# Side-chain changes in a nanobody designed against ribosomal protein bL21

The target is the large ribosomal subunit protein bL21 from a bacterium of the PVC group, and the binder is a nanobody (VHH) of 116 residues.

Target sequence: METYAIVTAGGRQFRVTTGMVLDVDRLAEKPGKKVTLGPVLAGRGKGGFEVGRPELKGAKVMAEVVGPVRGKKVISYKFKRRKGYHRKIGHRQDLTRLKITEIKLNGA

Starting binder sequence: QVQLQESGGGLVQPGGSLRLSCAASGDISSILSMGWYRQSPGKQRELVATIFKIGVIEHVYSVKGRFTISRENAKNAWYLQMNSLKPEDTGVYYCHALLNSYGGSWGQGTQVTVSS

Residues are numbered sequentially along each chain, without an antibody numbering scheme. Every structure and binding outcome described here is computed, and none is measured.

The site combines strands and a loop of the target. At the start, the binder's CDR2 lies against target strand residues Tyr4, Ile6, Gln13, Phe14, Arg15, Ala42, Arg44 and Phe49, while CDR1 meets target Gln13 and Leu41. The binder's framework touches target Phe49 and Arg53, and CDR3 reaches the loop at target Pro54. Each variant is made from the best design so far, called the parent sequence, and compared with it. All changes are in the binder.

1. Leu99Gln replaces a CDR3 leucine that only grazes target Pro54. According to the model, the change likely has little effect on binding, and the parent sequence stays. Glutamine makes the same marginal contact, so the position probably lies too far toward the edge of the interface for its polarity to matter.

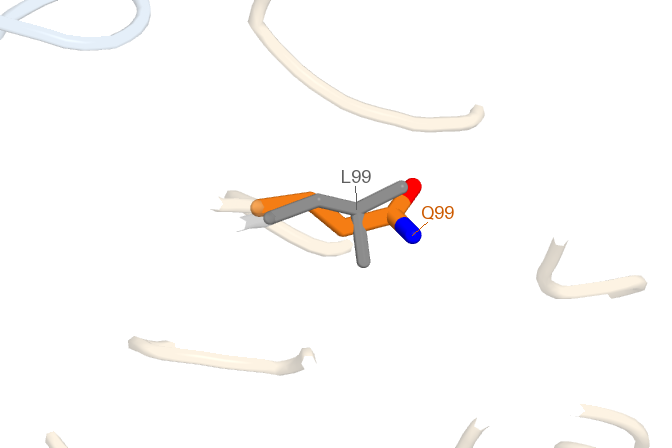
Leu99Gln is shown with the old side chain in gray and the new one in orange; target residues, blue in these close-ups, are too distant to appear here. Each close-up shows one of several predicted models, with close polar atoms joined by dashes; the text follows the consensus of the predictions, so the two can differ.

2. Lys53Tyr/Glu58Tyr/Leu99Val alters two peripheral residues and one well-connected one. Binder Lys53 brushes target Gln13 and Leu99 brushes target Pro54, whereas Glu58 hydrogen-bonds to target Tyr4, forms a salt bridge with Arg44 and rests against Phe49. The prediction is a large loss of binding, and the variant is discarded. The model finds no reliable placement for the binder. Tyrosine cannot supply the charge that pairs with target Arg44, a plausible cause, although the three changes cannot be separated.

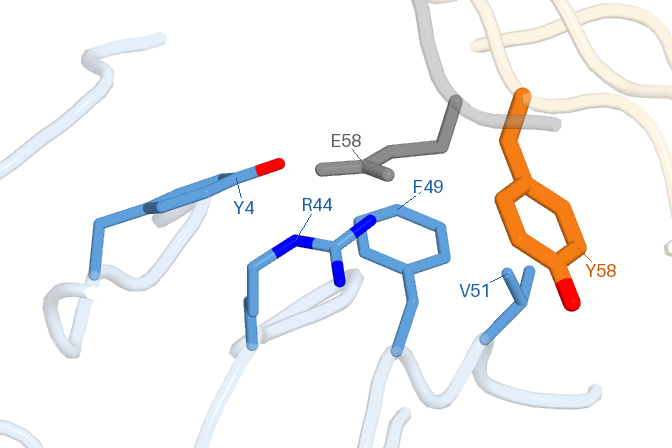
Glu58Tyr is shown with target Tyr4, Arg44, Phe49 and Val51.

3. Leu32Val/Phe52Tyr/Val56Thr changes three nonpolar residues. Binder Leu32 touches target Leu41 and hydrogen-bonds through its backbone to Gln13; Phe52 lies against target Ile6, Ala42 and Phe49; and Val56 meets target Tyr4, Ile6 and Arg15. With these changes, the binder is expected to grip the target far less well, so the parent sequence stands. No dependable complex emerges. Though conservative on paper, the changes shorten one side chain and add two hydroxyl groups near target Ile6, where they may lose water without finding hydrogen-bond partners.

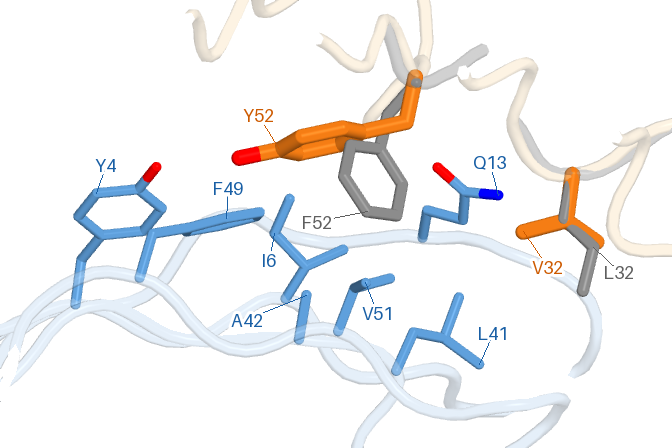
Phe52Tyr and Leu32Val are laid onto the parent's pose, with target residues including Ile6, Gln13, Leu41, Ala42 and Phe49.

4. Leu32Phe puts a ring in place of the CDR1 leucine that meets target Gln13 and Leu41. Were the binder to take on this change, the predicted result would be a severe loss of binding, and it is not adopted. The binding geometry becomes uncertain, so no new contacts can be assigned. The loss belongs to position 32 alone, perhaps because a rigid phenyl ring fits poorly where leucine sits in this parent.

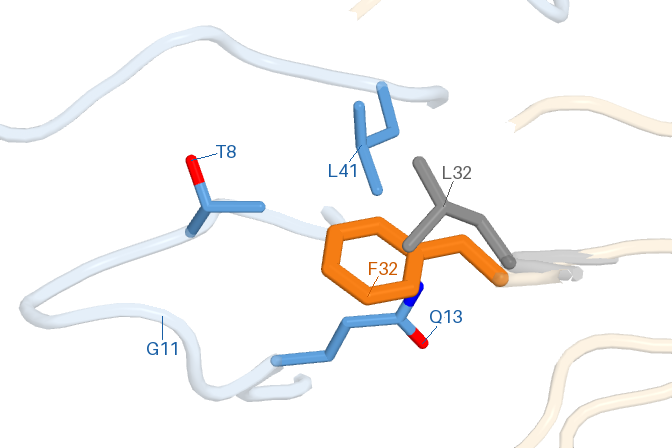
Leu32Phe is shown with target Thr8, Gly11, Gln13 and Leu41.

5. Phe52Glu/Val56Ser/Leu98Tyr replaces the two CDR2 residues that flank target Ile6, along with a CDR3 leucine that rests on target Pro54. The computed consequence for complex formation is a large loss, and the parent sequence is retained. The model cannot settle on a binding mode. Placing a carboxylate against nonpolar target Ile6, Ala42 and Phe49 is probably costly, but the other two changes may contribute.

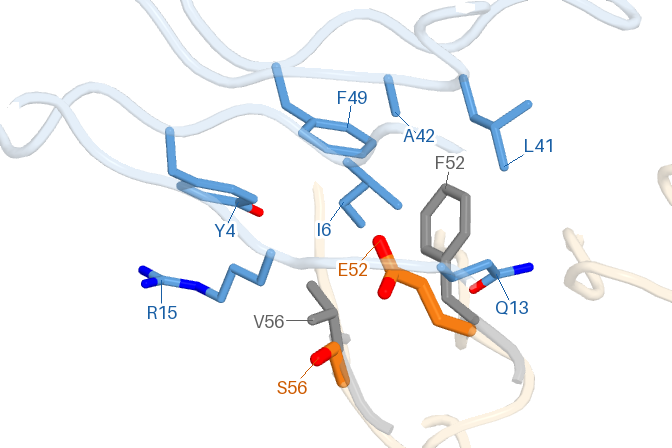
Phe52Glu and Val56Ser are laid onto the parent's pose, with target residues including Tyr4, Ile6, Arg15, Ala42 and Phe49.

6. Leu32Tyr/Phe52Trp/Glu58Met enlarges the residues facing target Leu41 and Ile6 and replaces the acidic partner of target Arg44. This variant is predicted to bind much more weakly and is dropped. It yields no trustworthy arrangement of the two chains. Crowding and the missing salt bridge are both possible causes, and the result does not distinguish them.

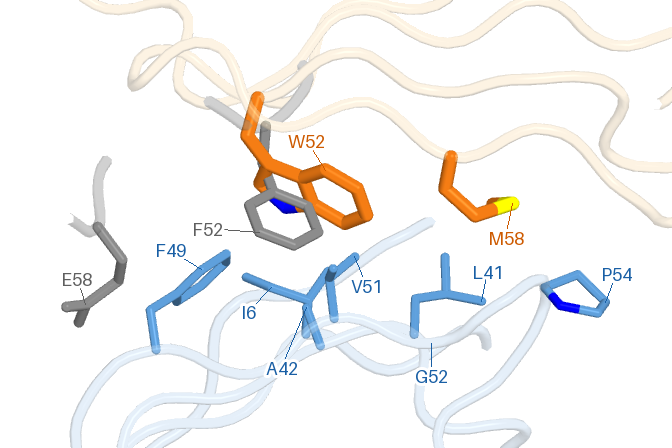
Phe52Trp and Glu58Met are shown with target residues including Ile6, Leu41, Ala42, Phe49 and Val51.

7. Gly104Gln adds a side chain at a CDR3 position with no consistent target contact. The model indicates that the change likely enhances binding, and the variant becomes the parent sequence. Gln104 lies against target Arg53 and Pro54. Elsewhere, binder Thr50 and Phe52 reach target Val51 and the backbone of binder Lys53 hydrogen-bonds to target Gln13, while binder Leu47 loses contact with target Phe49. Glutamine probably helps by covering more of the target loop, and removing a glycine may also steady CDR3.

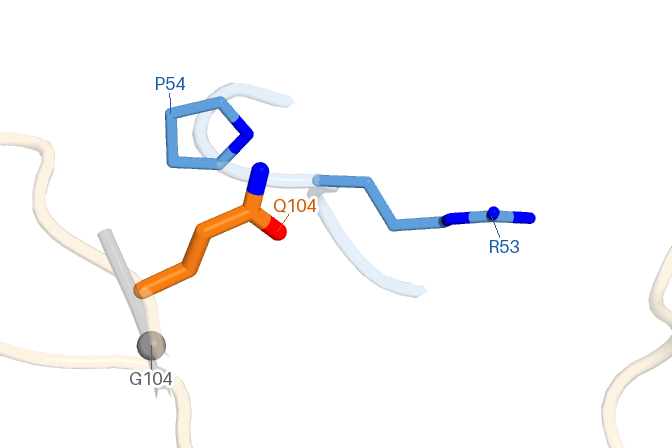
Gly104Gln is shown with target Arg53 and Pro54.

8. Ser101Gly/Tyr102Met/Gly103Met changes three consecutive CDR3 residues. Ser101 has no lasting contact, Tyr102 touches target Pro39 and Glu55, and Gly103 skims target Pro54. The predicted effect on binding is a gain, and all three changes are carried forward. Met102 keeps the tyrosine's partners and adds target Leu41 and Pro54, while Gly101 and Met103 remain peripheral. A flexible methionine may follow this largely nonpolar surface better than a flat ring, although its contribution is not isolated.

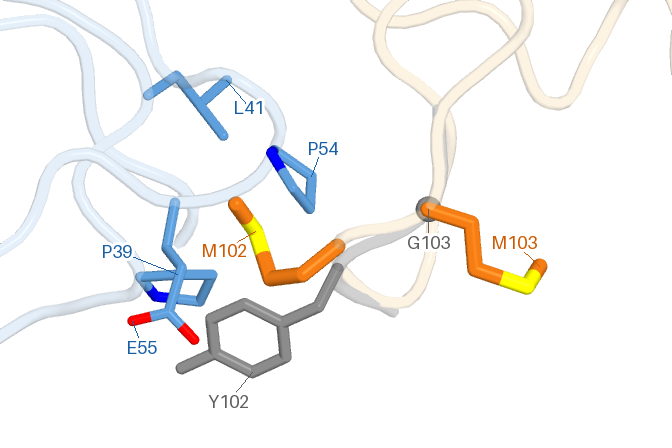
Tyr102Met and Gly103Met are shown with target Pro39, Leu41, Pro54 and Glu55.

9. Phe52Ile substitutes a branched side chain for the ring that now touches target Ile6, Ala42, Phe49 and Val51. With this change, the modelled grip on the target is far weaker, and the parent sequence stays. Ile52 reaches only target Ile6. Binder Leu32 also loses its backbone hydrogen bond to target Gln13, and binder Ile54 and Val56 lose contact with target Arg15. Hydrophobicity alone thus seems insufficient: the phenyl ring appears both to fill the patch and to keep its neighbors seated.

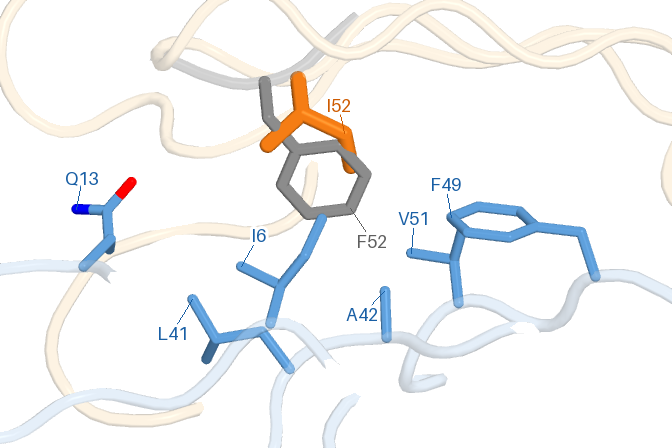
Phe52Ile is shown with target Ile6, Gln13, Leu41, Ala42, Phe49 and Val51.

10. Ser33Ala/Lys53Glu/Leu98Lys makes one change in each CDR. Binder Ser33 and Lys53 lightly touch target Val51 and Gln13, respectively, and Leu98 lies against target Leu41 and Pro54. Taking on these changes is predicted to improve binding, and the variant becomes the parent sequence. Ala33 makes no regular contact, and Glu53 hydrogen-bonds to target Gln13. Lys98 keeps the leucine's partners and adds a hydrogen bond to the backbone of target Gly52. Binder His96 now meets target Arg53, and Gln104 hydrogen-bonds to that arginine's backbone. Lysine plausibly suits its position because its hydrocarbon stem covers nonpolar surface while its tip can bond to the loop, but the three changes share the result.

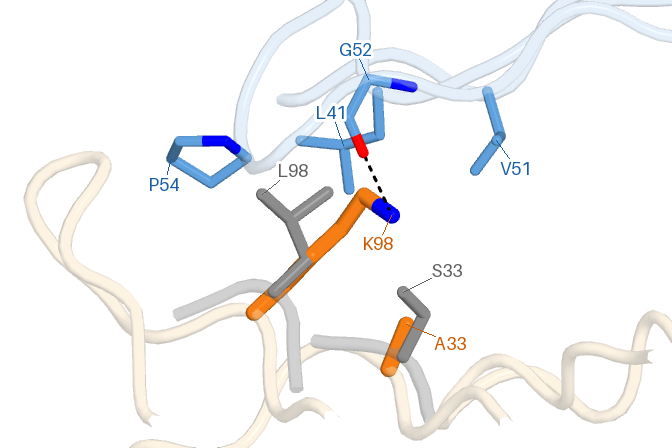
Leu98Lys and Ser33Ala are shown with target Leu41, Val51, Gly52 and Pro54.

11. Phe52Met/Glu53Tyr/Gln104Gly replaces the ring now lying against target Ile6, Leu41 and Ala42, together with the residues that hydrogen-bond to target Gln13 and Arg53. The expected consequence for complex formation is a large loss, so the parent sequence is unchanged. The binder's position is no longer well defined. Variants 7 and 9 suggest that giving up either Gln104 or Phe52 could be costly, and here both are gone.

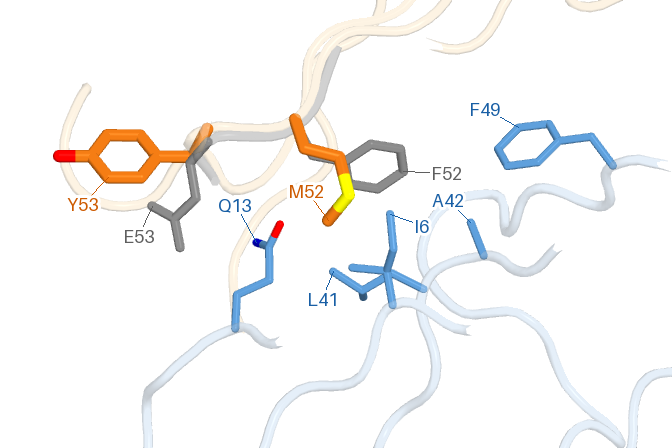
Phe52Met and Glu53Tyr are laid onto the parent's pose, with target Ile6, Gln13, Leu41, Ala42 and Phe49.

12. Leu32Met/Glu53Tyr/Val56Ser changes two residues that hydrogen-bond to target Gln13 and the valine that meets target Tyr4, Ile6 and Arg15. The variant is computed to bind far more weakly and is set aside. No convincing complex is found even though binder Phe52 and Glu58 remain, which suggests that their neighbors also matter. Serine offers less nonpolar surface than valine, but it cannot be singled out.

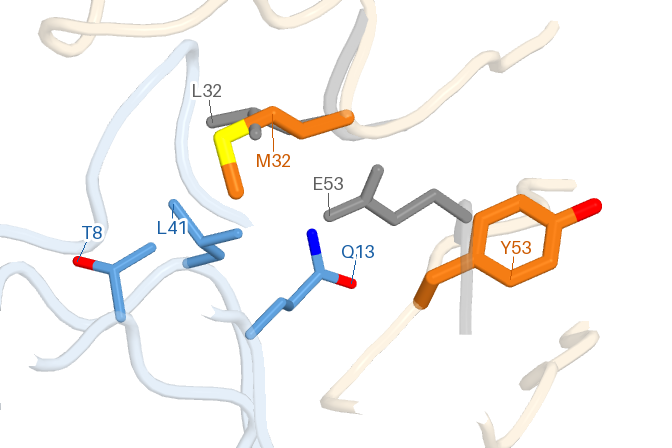
Leu32Met and Glu53Tyr are laid onto the parent's pose, with target Thr8, Gln13 and Leu41.

13. Phe52Asn/Ile54Val/Glu58Asn changes the CDR2 ring, the isoleucine that spans target Gln13, Phe14 and Arg15, and the glutamate bonded to target Tyr4 and Arg44. By the model's account, binding likely falls sharply, and the parent sequence is kept. The docking is too uncertain to describe. Smaller side chains and a lost charge probably weaken the strand contacts together, so little can be inferred about Ile54Val alone.

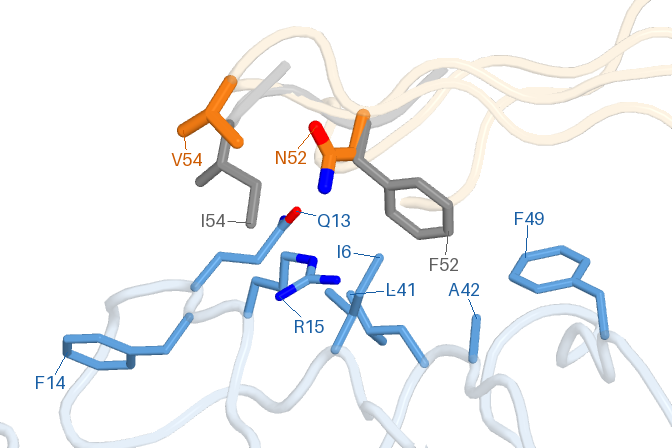
Ile54Val and Phe52Asn are laid onto the parent's pose, with target residues including Ile6, Gln13, Phe14, Arg15 and Ala42.

14. Leu32Tyr/Thr50Ile/Lys98Asn alters the leucine beside target Gln13 and Leu41, a threonine against target Phe49, and the lysine that meets target Leu41, Gly52 and Pro54. The prediction is a loss of binding, and the changes are not kept. Tyr32 still touches target Gln13 and Leu41 but trades the backbone hydrogen bond with Gln13 for a bond to the backbone of target Pro54. A ring can therefore be accommodated here, so bulk alone may not explain variant 4. Ile50 remains against target Phe49. Asn98 preserves the bond to target Gly52, yet both it and binder Phe52 lose target Leu41. Poorer coverage of that leucine may contribute to the loss.

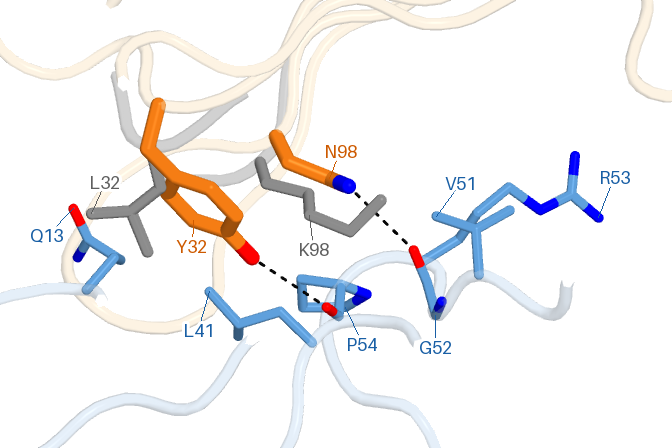
Lys98Asn and Leu32Tyr are shown with target residues including Gln13, Leu41, Gly52 and Pro54.

15. Glu53Lys restores the original residue in place of the glutamate that hydrogen-bonds to target Gln13. With this change, the binder is predicted to grip about as well as before, and the parent sequence keeps Glu53. Lysine makes only a glancing contact, but the backbone of binder Ile54 gains a hydrogen bond to target Gln13, which may compensate. The gain in variant 10 therefore probably owes more to its other changes.

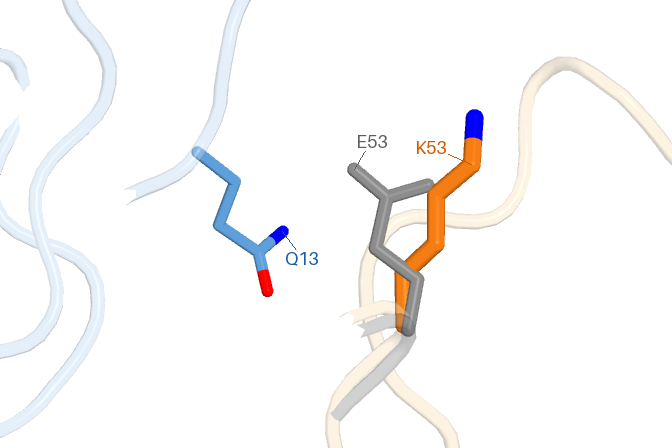
Glu53Lys is shown with target Gln13.

16. Met102Tyr/Met103Gly/Gln104Gly returns three CDR3 positions to their starting residues. Met102 covers target Pro39, Leu41, Pro54 and Glu55, Met103 grazes Pro54, and Gln104 touches Pro54 and bonds to the backbone of target Arg53. Were these changes adopted, the computed result would be a large loss of binding, so the parent sequence stands. Tyr102 touches only target Glu55, Gly103 stays marginal, and Gly104 makes no steady contact. Binder Phe52 loses target Leu41 and His96 loses target Arg53, while Lys98 loses its close fit against target Gly52 and gains a bond to the Pro54 backbone. The longer side chains appear to support the surrounding interface as well as their own contacts.

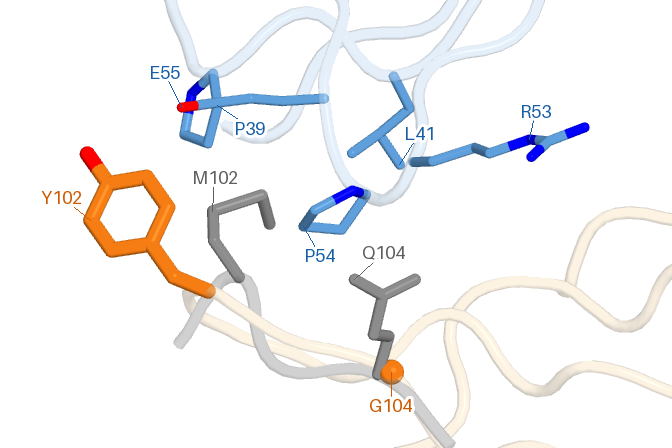
Met102Tyr and Gln104Gly are shown with target Pro39, Leu41, Arg53, Pro54 and Glu55.

17. Lys98Phe replaces the lysine that lies along target Leu41 and Pro54 and hydrogen-bonds to the Gly52 backbone. The predicted consequence for complex formation is a large loss, and the lysine stays. Phe98 still touches target Leu41 and Pro54 but cannot make the hydrogen bond. Binder Tyr37 and His96 also lose target Arg53, and Met102 loses target Leu41. Since leucine supports a complex without this bond, the ring's shape probably adds to the damage by displacing its neighbors.

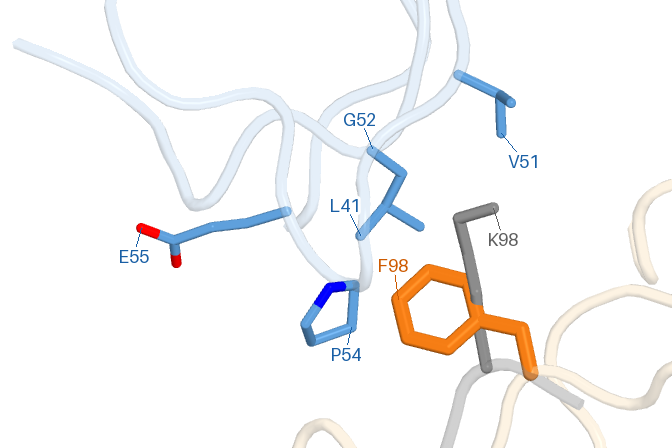
Lys98Phe is shown with target Leu41, Val51, Gly52, Pro54 and Glu55.

The best design overall is variant 10, which carries Ser33Ala/Lys53Glu/Leu98Lys/Ser101Gly/Tyr102Met/Gly103Met/Gly104Gln. It is predicted to bind far better than the starting design, and its interface is modelled with confidence.

Final binder sequence: QVQLQESGGGLVQPGGSLRLSCAASGDISSILAMGWYRQSPGKQRELVATIFEIGVIEHVYSVKGRFTISRENAKNAWYLQMNSLKPEDTGVYYCHAKLNGMMQSWGQGTQVTVSS

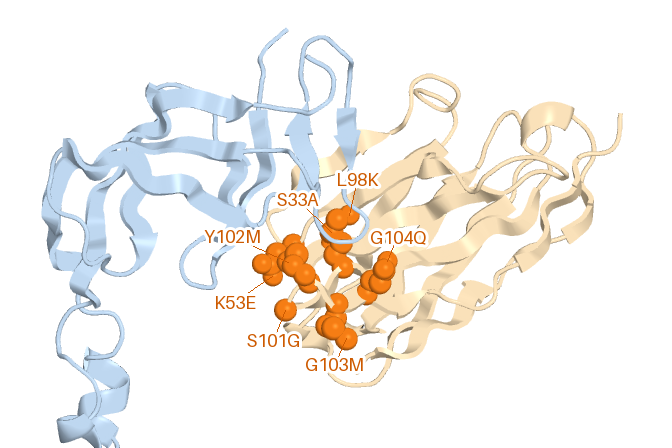
The final complex is shown with the target in pale blue, the binder in pale orange, and the side chains that differ from the start as orange spheres.

Against the target's strands, the predictions favor keeping the original nonpolar core. Binder position 52 prefers phenylalanine over target Ile6, Leu41 and Ala42, and position 32 prefers leucine beside target Gln13 and Leu41. The models also support aliphatic residues at binder positions 54 and 56 and a glutamate at 58 to pair with target Tyr4 and Arg44, though these are changed only in combination.

At the target's loop, the predictions favor long, flexible CDR3 side chains: lysine at 98 and glutamine at 104 to bond to the backbone of target Gly52 and Arg53, and methionine at 102 to cover target Pro39, Leu41 and Pro54. Binder position 53 accepts lysine or glutamate, and position 99 accepts leucine or glutamine. They disfavor replacing binder Phe52, putting phenylalanine at 32 or 98, returning to glycine at 104, and combining polar substitutions near target Ile6.